User: The target is a DUF1236 domain-containing protein from Microvirga, and the binder is a 73-residue minibinder.

Target sequence: MKATMLAAATAVGLMAAVPAGAQTSVTTTTTETTGSITIAPEKRTVIRQRLSTAKPVTVKENVTVGWTVPETVELQTVPDTIVSDIPSVKGYSYFVYNDDVVLVDPKTRKVVTIVE

Starting binder sequence: SPMRMMMIIITRRMIRIVRRMEIIVTEMIERHRRENAGRHSEEVRRTERNLVMMLANLIEITRILKRILRYLQ

This is the structural model for those sequences.
Amino acid sequence: MKATMLAAATAVGLMAAVPAGAQTSVTTTTTETTGSITIAPEKRTVIRQRLSTAKPVTVKENVTVGWTVPETVELQTVPDTIVSDIPSVKGYSYFVYNDDVVLVDPKTRKVVTIVE
Amino acid sequence: SPMRMMMIIITRRMIRIVRRMEIIVTEMIERHRRENAGRHSEEVRRTERNLVMMLANLIEITRILKRILRYLQ
């Protein structure tokens, strides 16, 4: 049988309870700067909700962070309404792929993050 | 196979449900921040951390479900 314990442990990431203690030293912001940006979970949800309705792009390649987006892919600029809420995405472009919002640095055309 | 197709349909339904939960918890976080703007008590910070952690767990569940979906397809 499947491990009900595994699913329970994930759900026990604890909607109500205490164990935030294990994560107290983790700020809600995790930052790494190797050509990618970090967006807080609640802001990622906002981005997906607002931008995922754009026309999706079909590409043959696997879309991953650091991938250089072919010039055939039309990029959209992140709207100012989102930038005012999430300044870290200022100046980036995006496209929709497999219901994911892919953020791209328009100068390098490299994928900086994928919002699933 | 009909069984595999049914599992694909079920997995997609589960993803929709979890994504709705992500939206709900996101709204709870934003509301908490609005209602407690300017307050810096330990209780306010603890509640916010708990909500953000709940959202992170929901997002991870969606990632797992998407990997399962890819395997089925």

Where on the target does the binder sit?

Model: The site centres on a target helix carrying P41, E42, R44, T45, V46, R48 and Q49. Nearby are the target's strand residues D100 and E116 and loop residues V26, T28, N98 and D99. The binder meets this surface with two helices. However believable they seem, all the structures and binding effects here are computed, not measured. Each mutant is compared with the parent sequence, meaning the best design up to that point.

User: What happens with E22H and T26D together, in the binder's first helix?

Model: E22 forms a salt bridge with target R48, while T26 rests against target E42 and T45 and hydrogen-bonds to the latter. The mutant is predicted to bind far worse. It has no reliable placement on the target. Losing the bridge or bringing an acid close to target E42 could each be responsible.

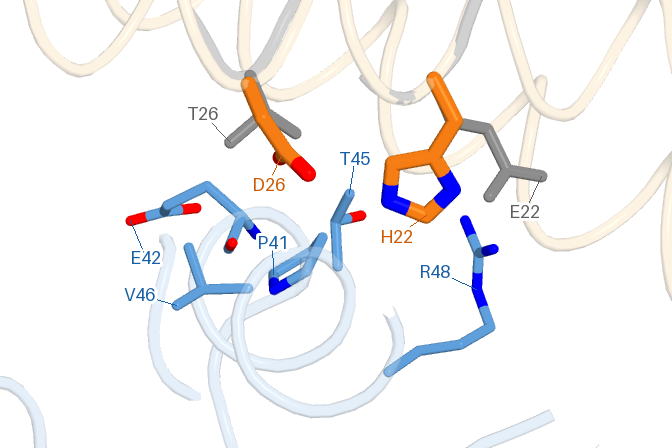
Binder swaps E22H and T26D on the parent's pose, with old side chains gray, new ones orange, and target P41, E42, T45, V46 and R48 blue. Throughout, dashed lines are the polar contacts of just the one model drawn; the description keeps to bonds found in a majority of the models.

User: And T26H alone?

Model: This replaces the same threonine, with its contacts to target E42 and T45. By the model, binding becomes far less likely. No trustworthy pose emerges, so it is only a guess that the larger ring fits poorly in this parent's interface.

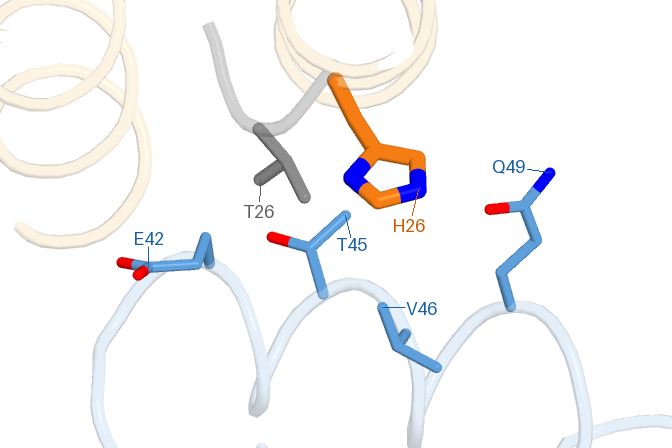
Binder swap T26H beside target E42, T45, V46 and Q49.

User: What about R63E, in the second helix?

Model: R63 lies against target E116, close to the like charge of target R44. Predicted binding is worse, and the pose is uncertain. A glutamate might suit R44, but repulsion from E116 may outweigh that.

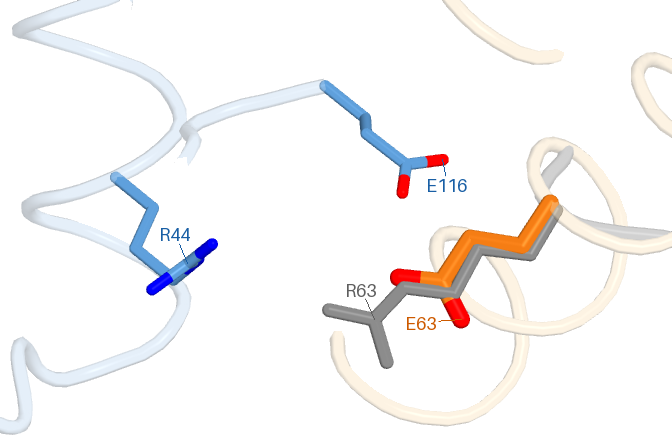
Binder swap R63E, laid onto the parent's pose, with target R44 and E116.

User: How does E22Y with R33S fare?

Model: Both original residues make salt bridges, E22 to target R48 and R33 to target E42, though R33 also sits near the positive target K43. This pair is far less likely to bind, by the model. The binder cannot be placed with confidence, plausibly because neither tyrosine nor serine can replace a charge pair.

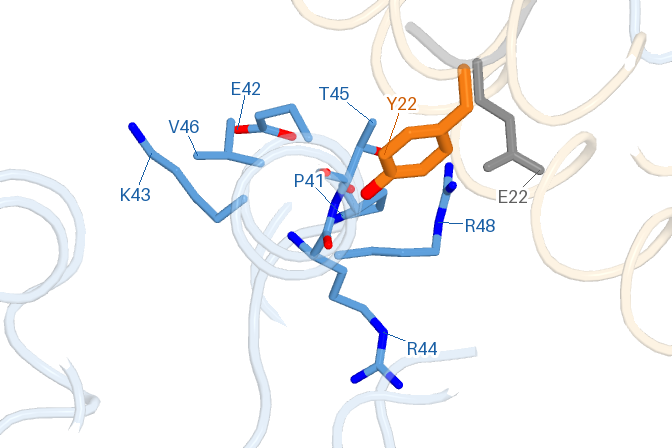
Binder swap E22Y on the parent's pose, with target residues including E42, T45 and R48.

User: And E22D with R33M?

Model: The same bridges to target R48 and E42 are involved. The mutant is predicted to bind far worse, with no dependable pose. Aspartate keeps the charge but has less reach, while methionine is long but neutral. Either swap could account for the result.

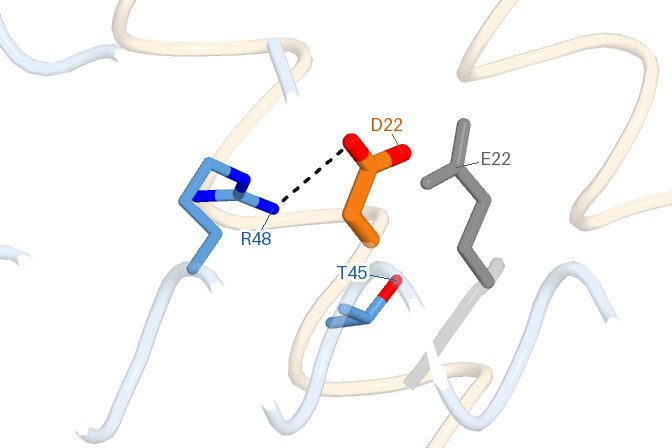
Binder swap E22D near target T45 and R48.

User: What does I23D do?

Model: I23, in the first helix, leans on target Q49. With aspartate there, the binder is predicted to bind far better, and this becomes the parent sequence. D23 forms a salt bridge with target R48 and a hydrogen bond with Q49, so an acid seems to suit this polar spot better than a hydrocarbon does. As the pose shifts, binder K66 gains a hydrogen bond to the backbone of target N98, and binder R19 loses one to the backbone of target E116.

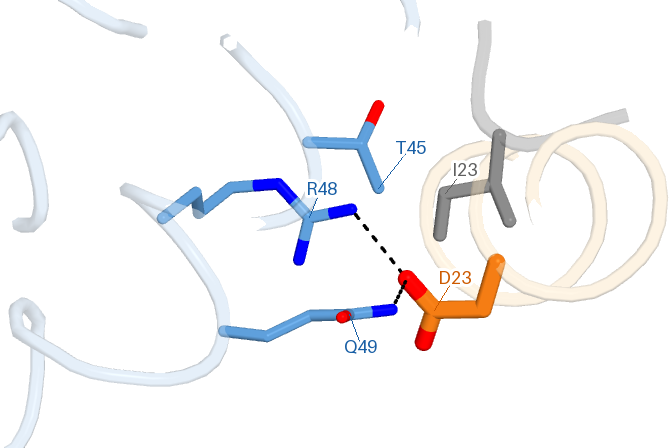
Binder swap I23D with target T45, R48 and Q49.

User: What about K66N, in the second helix?

Model: Besides that bond to target N98, K66 has a salt bridge with target D100. The model makes this mutant less likely to bind. The binder moves and N66 hydrogen-bonds to target E116, apparently a poor trade for the lysine's charge and reach.

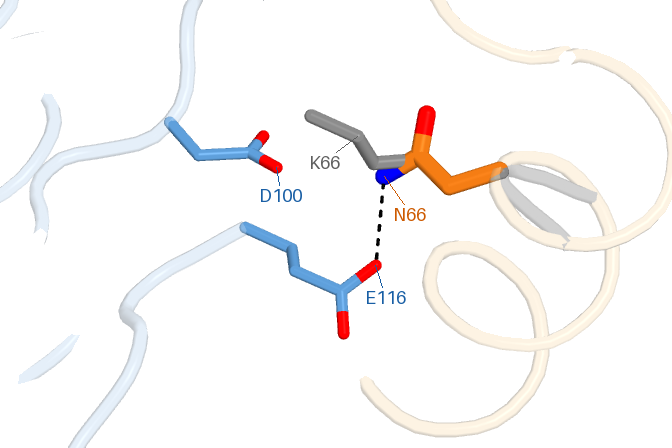
Binder swap K66N near target D100 and E116, with the parent laid onto the new pose.

User: And I29L combined with K66E?

Model: I29, in the first helix, touches target E42, and K66 engages target N98 and D100. Binding is predicted to be far worse, and no convincing pose appears. An acid facing target D100 is a likely cause, although the leucine's share cannot be separated out.

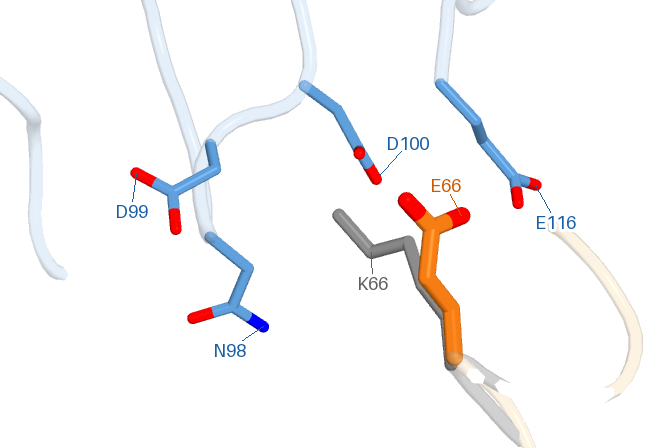
Binder swap K66E on the parent's pose, with target N98, D99, D100 and E116.

User: How does D23N compare?

Model: D23 pairs with target R48 and hydrogen-bonds to target Q49. The amide version is far less likely to bind, by the model. N23 keeps the Q49 contacts but loses the salt bridge, and in the shifted pose binder R33 no longer rests against target E42. Since the two side chains are nearly the same shape, the negative charge is probably what matters.

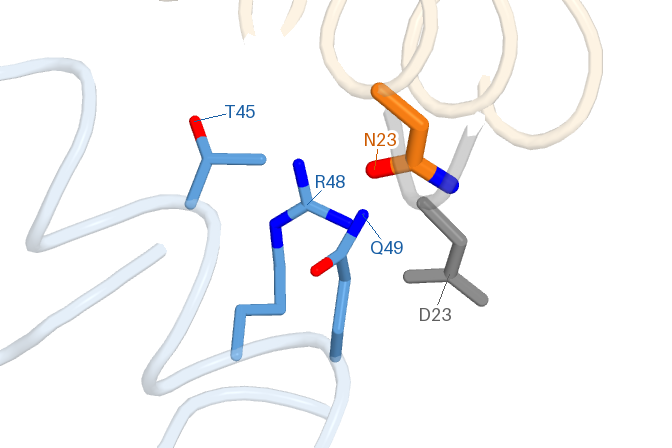
Binder swap D23N beside target T45, R48 and Q49.

User: What happens with A56M?

Model: A56, in the second helix, only grazes target P41. Predicted binding is about the same, so the parent sequence stays. M56 settles against P41, but the binder shifts and its V52 loses contact with that proline. One contact may simply replace the other.

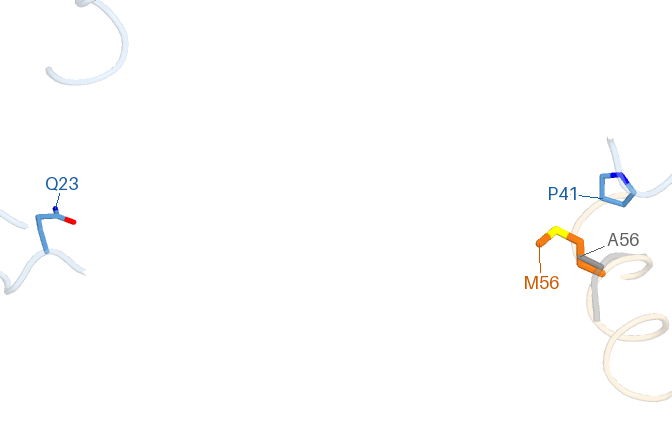
Binder swap A56M with target Q23 and P41.

User: And E30F?

Model: E30, in the first helix, makes only faint contact with target V46. This mutant is predicted to bind better and becomes the parent sequence. F30 lies against target V46 and E42, and the adjusted pose gives binder R63 a salt bridge with target E116. The ring probably helps by covering nonpolar surface, and removing an acid near E42 may help too.

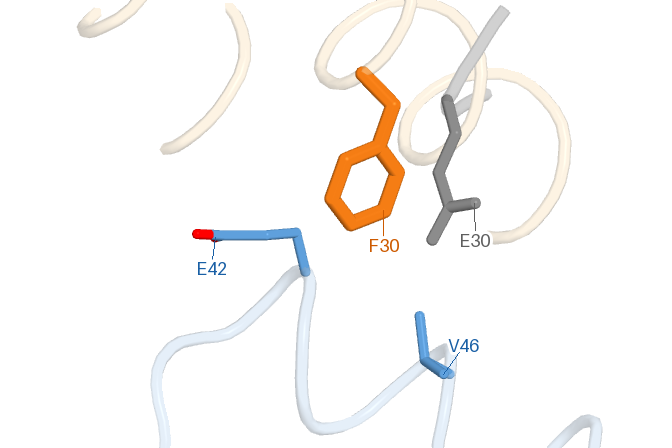
Binder swap E30F next to target E42 and V46.

User: What about R19Y together with I59Q?

Model: R19, in the first helix, bridges to target D100 but also presses against the like-charged target R48. I59, in the second, touches target P41. By the model, the mutant is more likely to bind, and both swaps join the parent sequence. In the new pose, Y19 lies against target R48 and E116. Q59 still touches P41 and adds hydrogen bonds to its backbone and to target T45. Relief of repulsion and the added bonds are both plausible reasons, but neither swap appears alone.

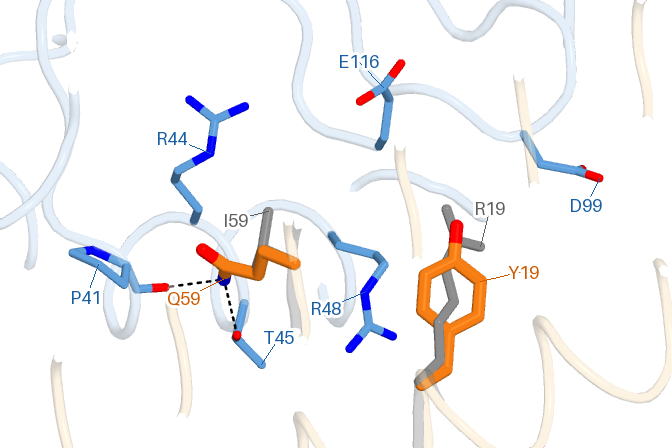
Binder swaps R19Y and I59Q, with the parent laid onto the new pose, among target residues including P41, T45, R48 and E116.

User: What does L55N do?

Model: L55, in the second helix, sits against target P41 and E42. The swap is predicted to make binding worse. N55 hydrogen-bonds to the P41 backbone and to target T45, while a shift brings binder A56 onto P41 and binder Q59 onto target R44. These additions seem not to repay the loss of the leucine's nonpolar packing, perhaps because an amide must shed water to enter the interface.

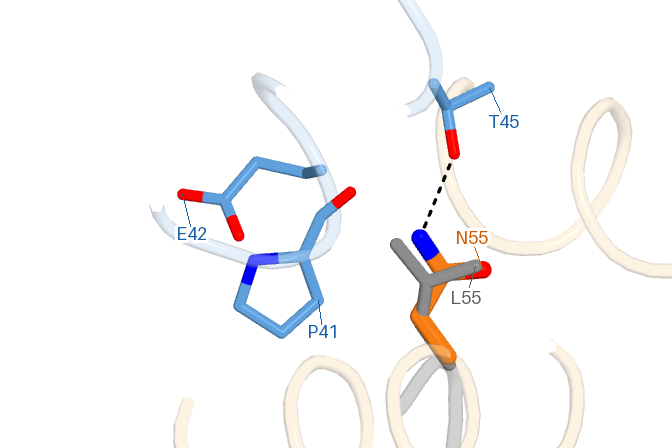
Binder swap L55N with target P41, E42 and T45, the parent overlaid on the new pose.

User: And A56Q?

Model: Here A56 just brushes target T28 and P41. The mutant is about as likely to bind as the parent sequence, by the model, and is not kept. Q56 reaches P41 in a shifted pose, but as with methionine, extra contact from this position appears to add little.

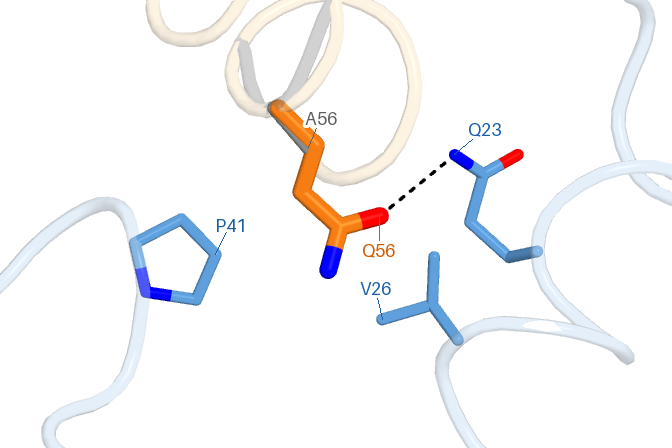
Binder swap A56Q with target Q23, V26 and P41, the parent overlaid on the new pose.

User: How does T26H fare alongside R63H?

Model: T26 touches target E42 and hydrogen-bonds to target T45, while R63 bridges to target E116 near R44. Predicted binding is essentially unchanged, and the parent sequence stays. H26 contacts target E42, T45 and V46 and bonds to the E42 backbone, and H63 hydrogen-bonds to E116. The pose moves, bringing binder A56 onto target P41 but costing binder I29 and F30 their packing, so gains and losses may cancel. T26H alone is far more damaging in the starting design, and either R63H or the swaps kept since could explain the difference.

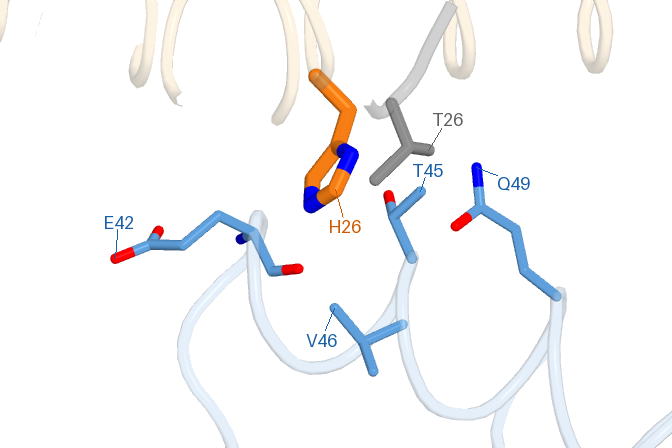
Binder swap T26H among target E42, T45, V46 and Q49.

User: What about K66N in this parent sequence?

Model: K66 now bridges to target D100 and rests on target E116. Once again the mutant is predicted to bind worse. The binder shifts and N66 hydrogen-bonds to E116 with no bridge to D100, which supports the idea that this acidic patch favors a positive partner.

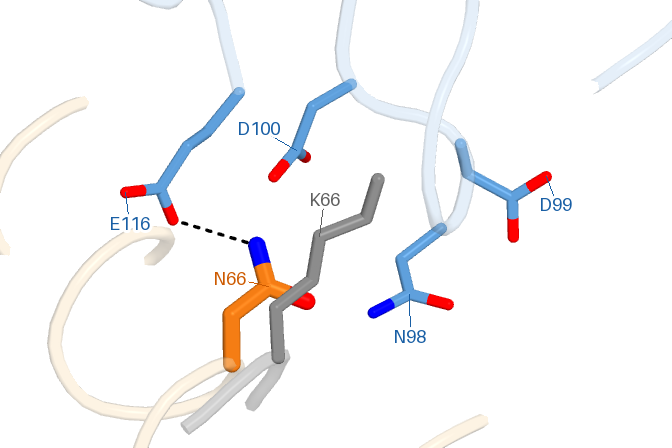
Binder swap K66N near target N98, D99, D100 and E116.

User: What happens with T62R?

Model: T62, in the second helix, hardly reaches target E116. Arginine there makes binding far less likely, by the model. R62 bonds to the E116 backbone but brings its charge near target R48. Although binder A56 gains contact with target P41, binder E22 loses its bridge to R48, and binder Y19 and K66 lose their packing against E116. Both bulk and charge may be disturbing the neighbouring contacts.

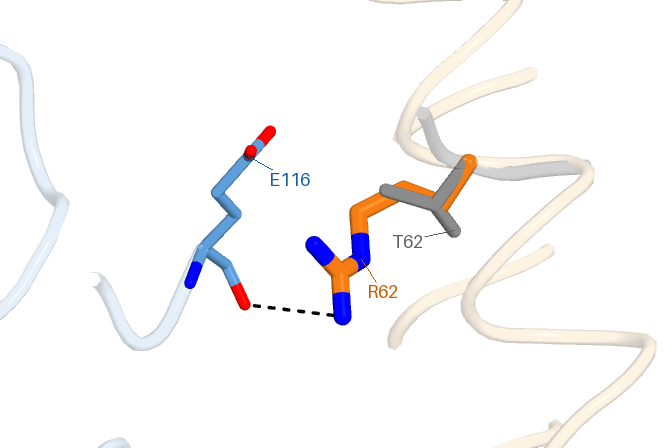
Binder swap T62R beside target E116, with the parent laid onto the new pose.

User: And T62H?

Model: This replaces the same threonine at the edge of target E116. The mutant is predicted to bind far worse. H62 lies against E116, the pose changes, and binder Y19 loses its own contact with that residue. Both larger side chains cost Y19 this contact, which suggests crowding rather than charge alone.

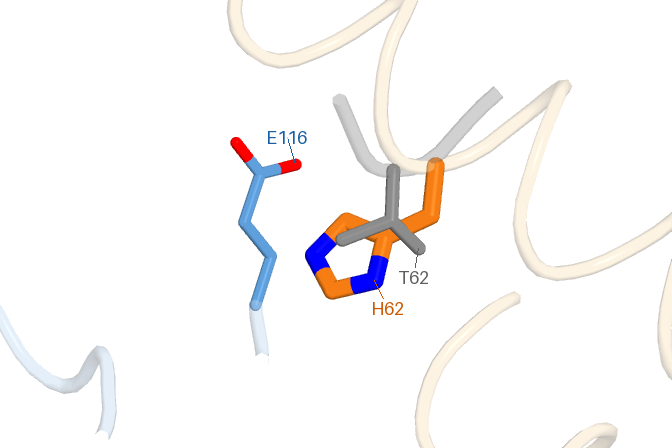
Binder swap T62H beside target E116.

User: Which design ranks highest overall?

Model: It is the one carrying R19Y, I23D, E30F and I59Q. It is predicted to bind far better than the start, and its interface is modelled with confidence.

Its sequence is: SPMRMMMIIITRRMIRIVYRMEDIVTEMIFRHRRENAGRHSEEVRRTERNLVMMLANLQEITRILKRILRYLQ

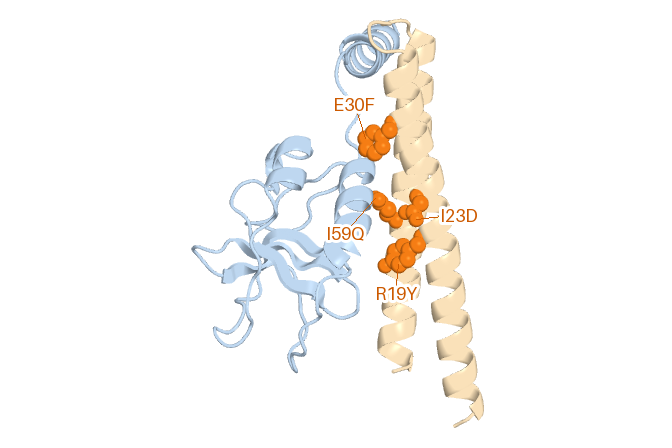
The whole final complex, with the target pale blue, the binder pale orange and the side chains that differ from the start as orange spheres.

User: So what does this target want from a binder?

Model: On the binder's first helix, the predictions favor acids facing target R48. The clearest case is D23, which also bonds to target Q49. E22 bridges to R48 as well, though its value, like that of binder R33 opposite target E42, is inferred from mutants that change several contacts. An aromatic ring at binder position 30 suits target V46 and E42, and threonine at 26 supplies a hydrogen bond to target T45.

On the second helix, they favor nonpolar leucine at 55 against target P41, lysine at 66 for target D100, and a partner for target E116, such as arginine, at 63. Binder Q59 and the first helix's Y19 are favored as a pair, while position 56 accepts alanine, methionine or glutamine about equally.

The predictions argue against neutralizing binder positions 23 or 66, pointing acids at target D100 and E116, replacing binder L55 with a small amide, or putting a bulky residue at 62. A new contact is not enough by itself to improve predicted binding, since it can come at the expense of those already in place.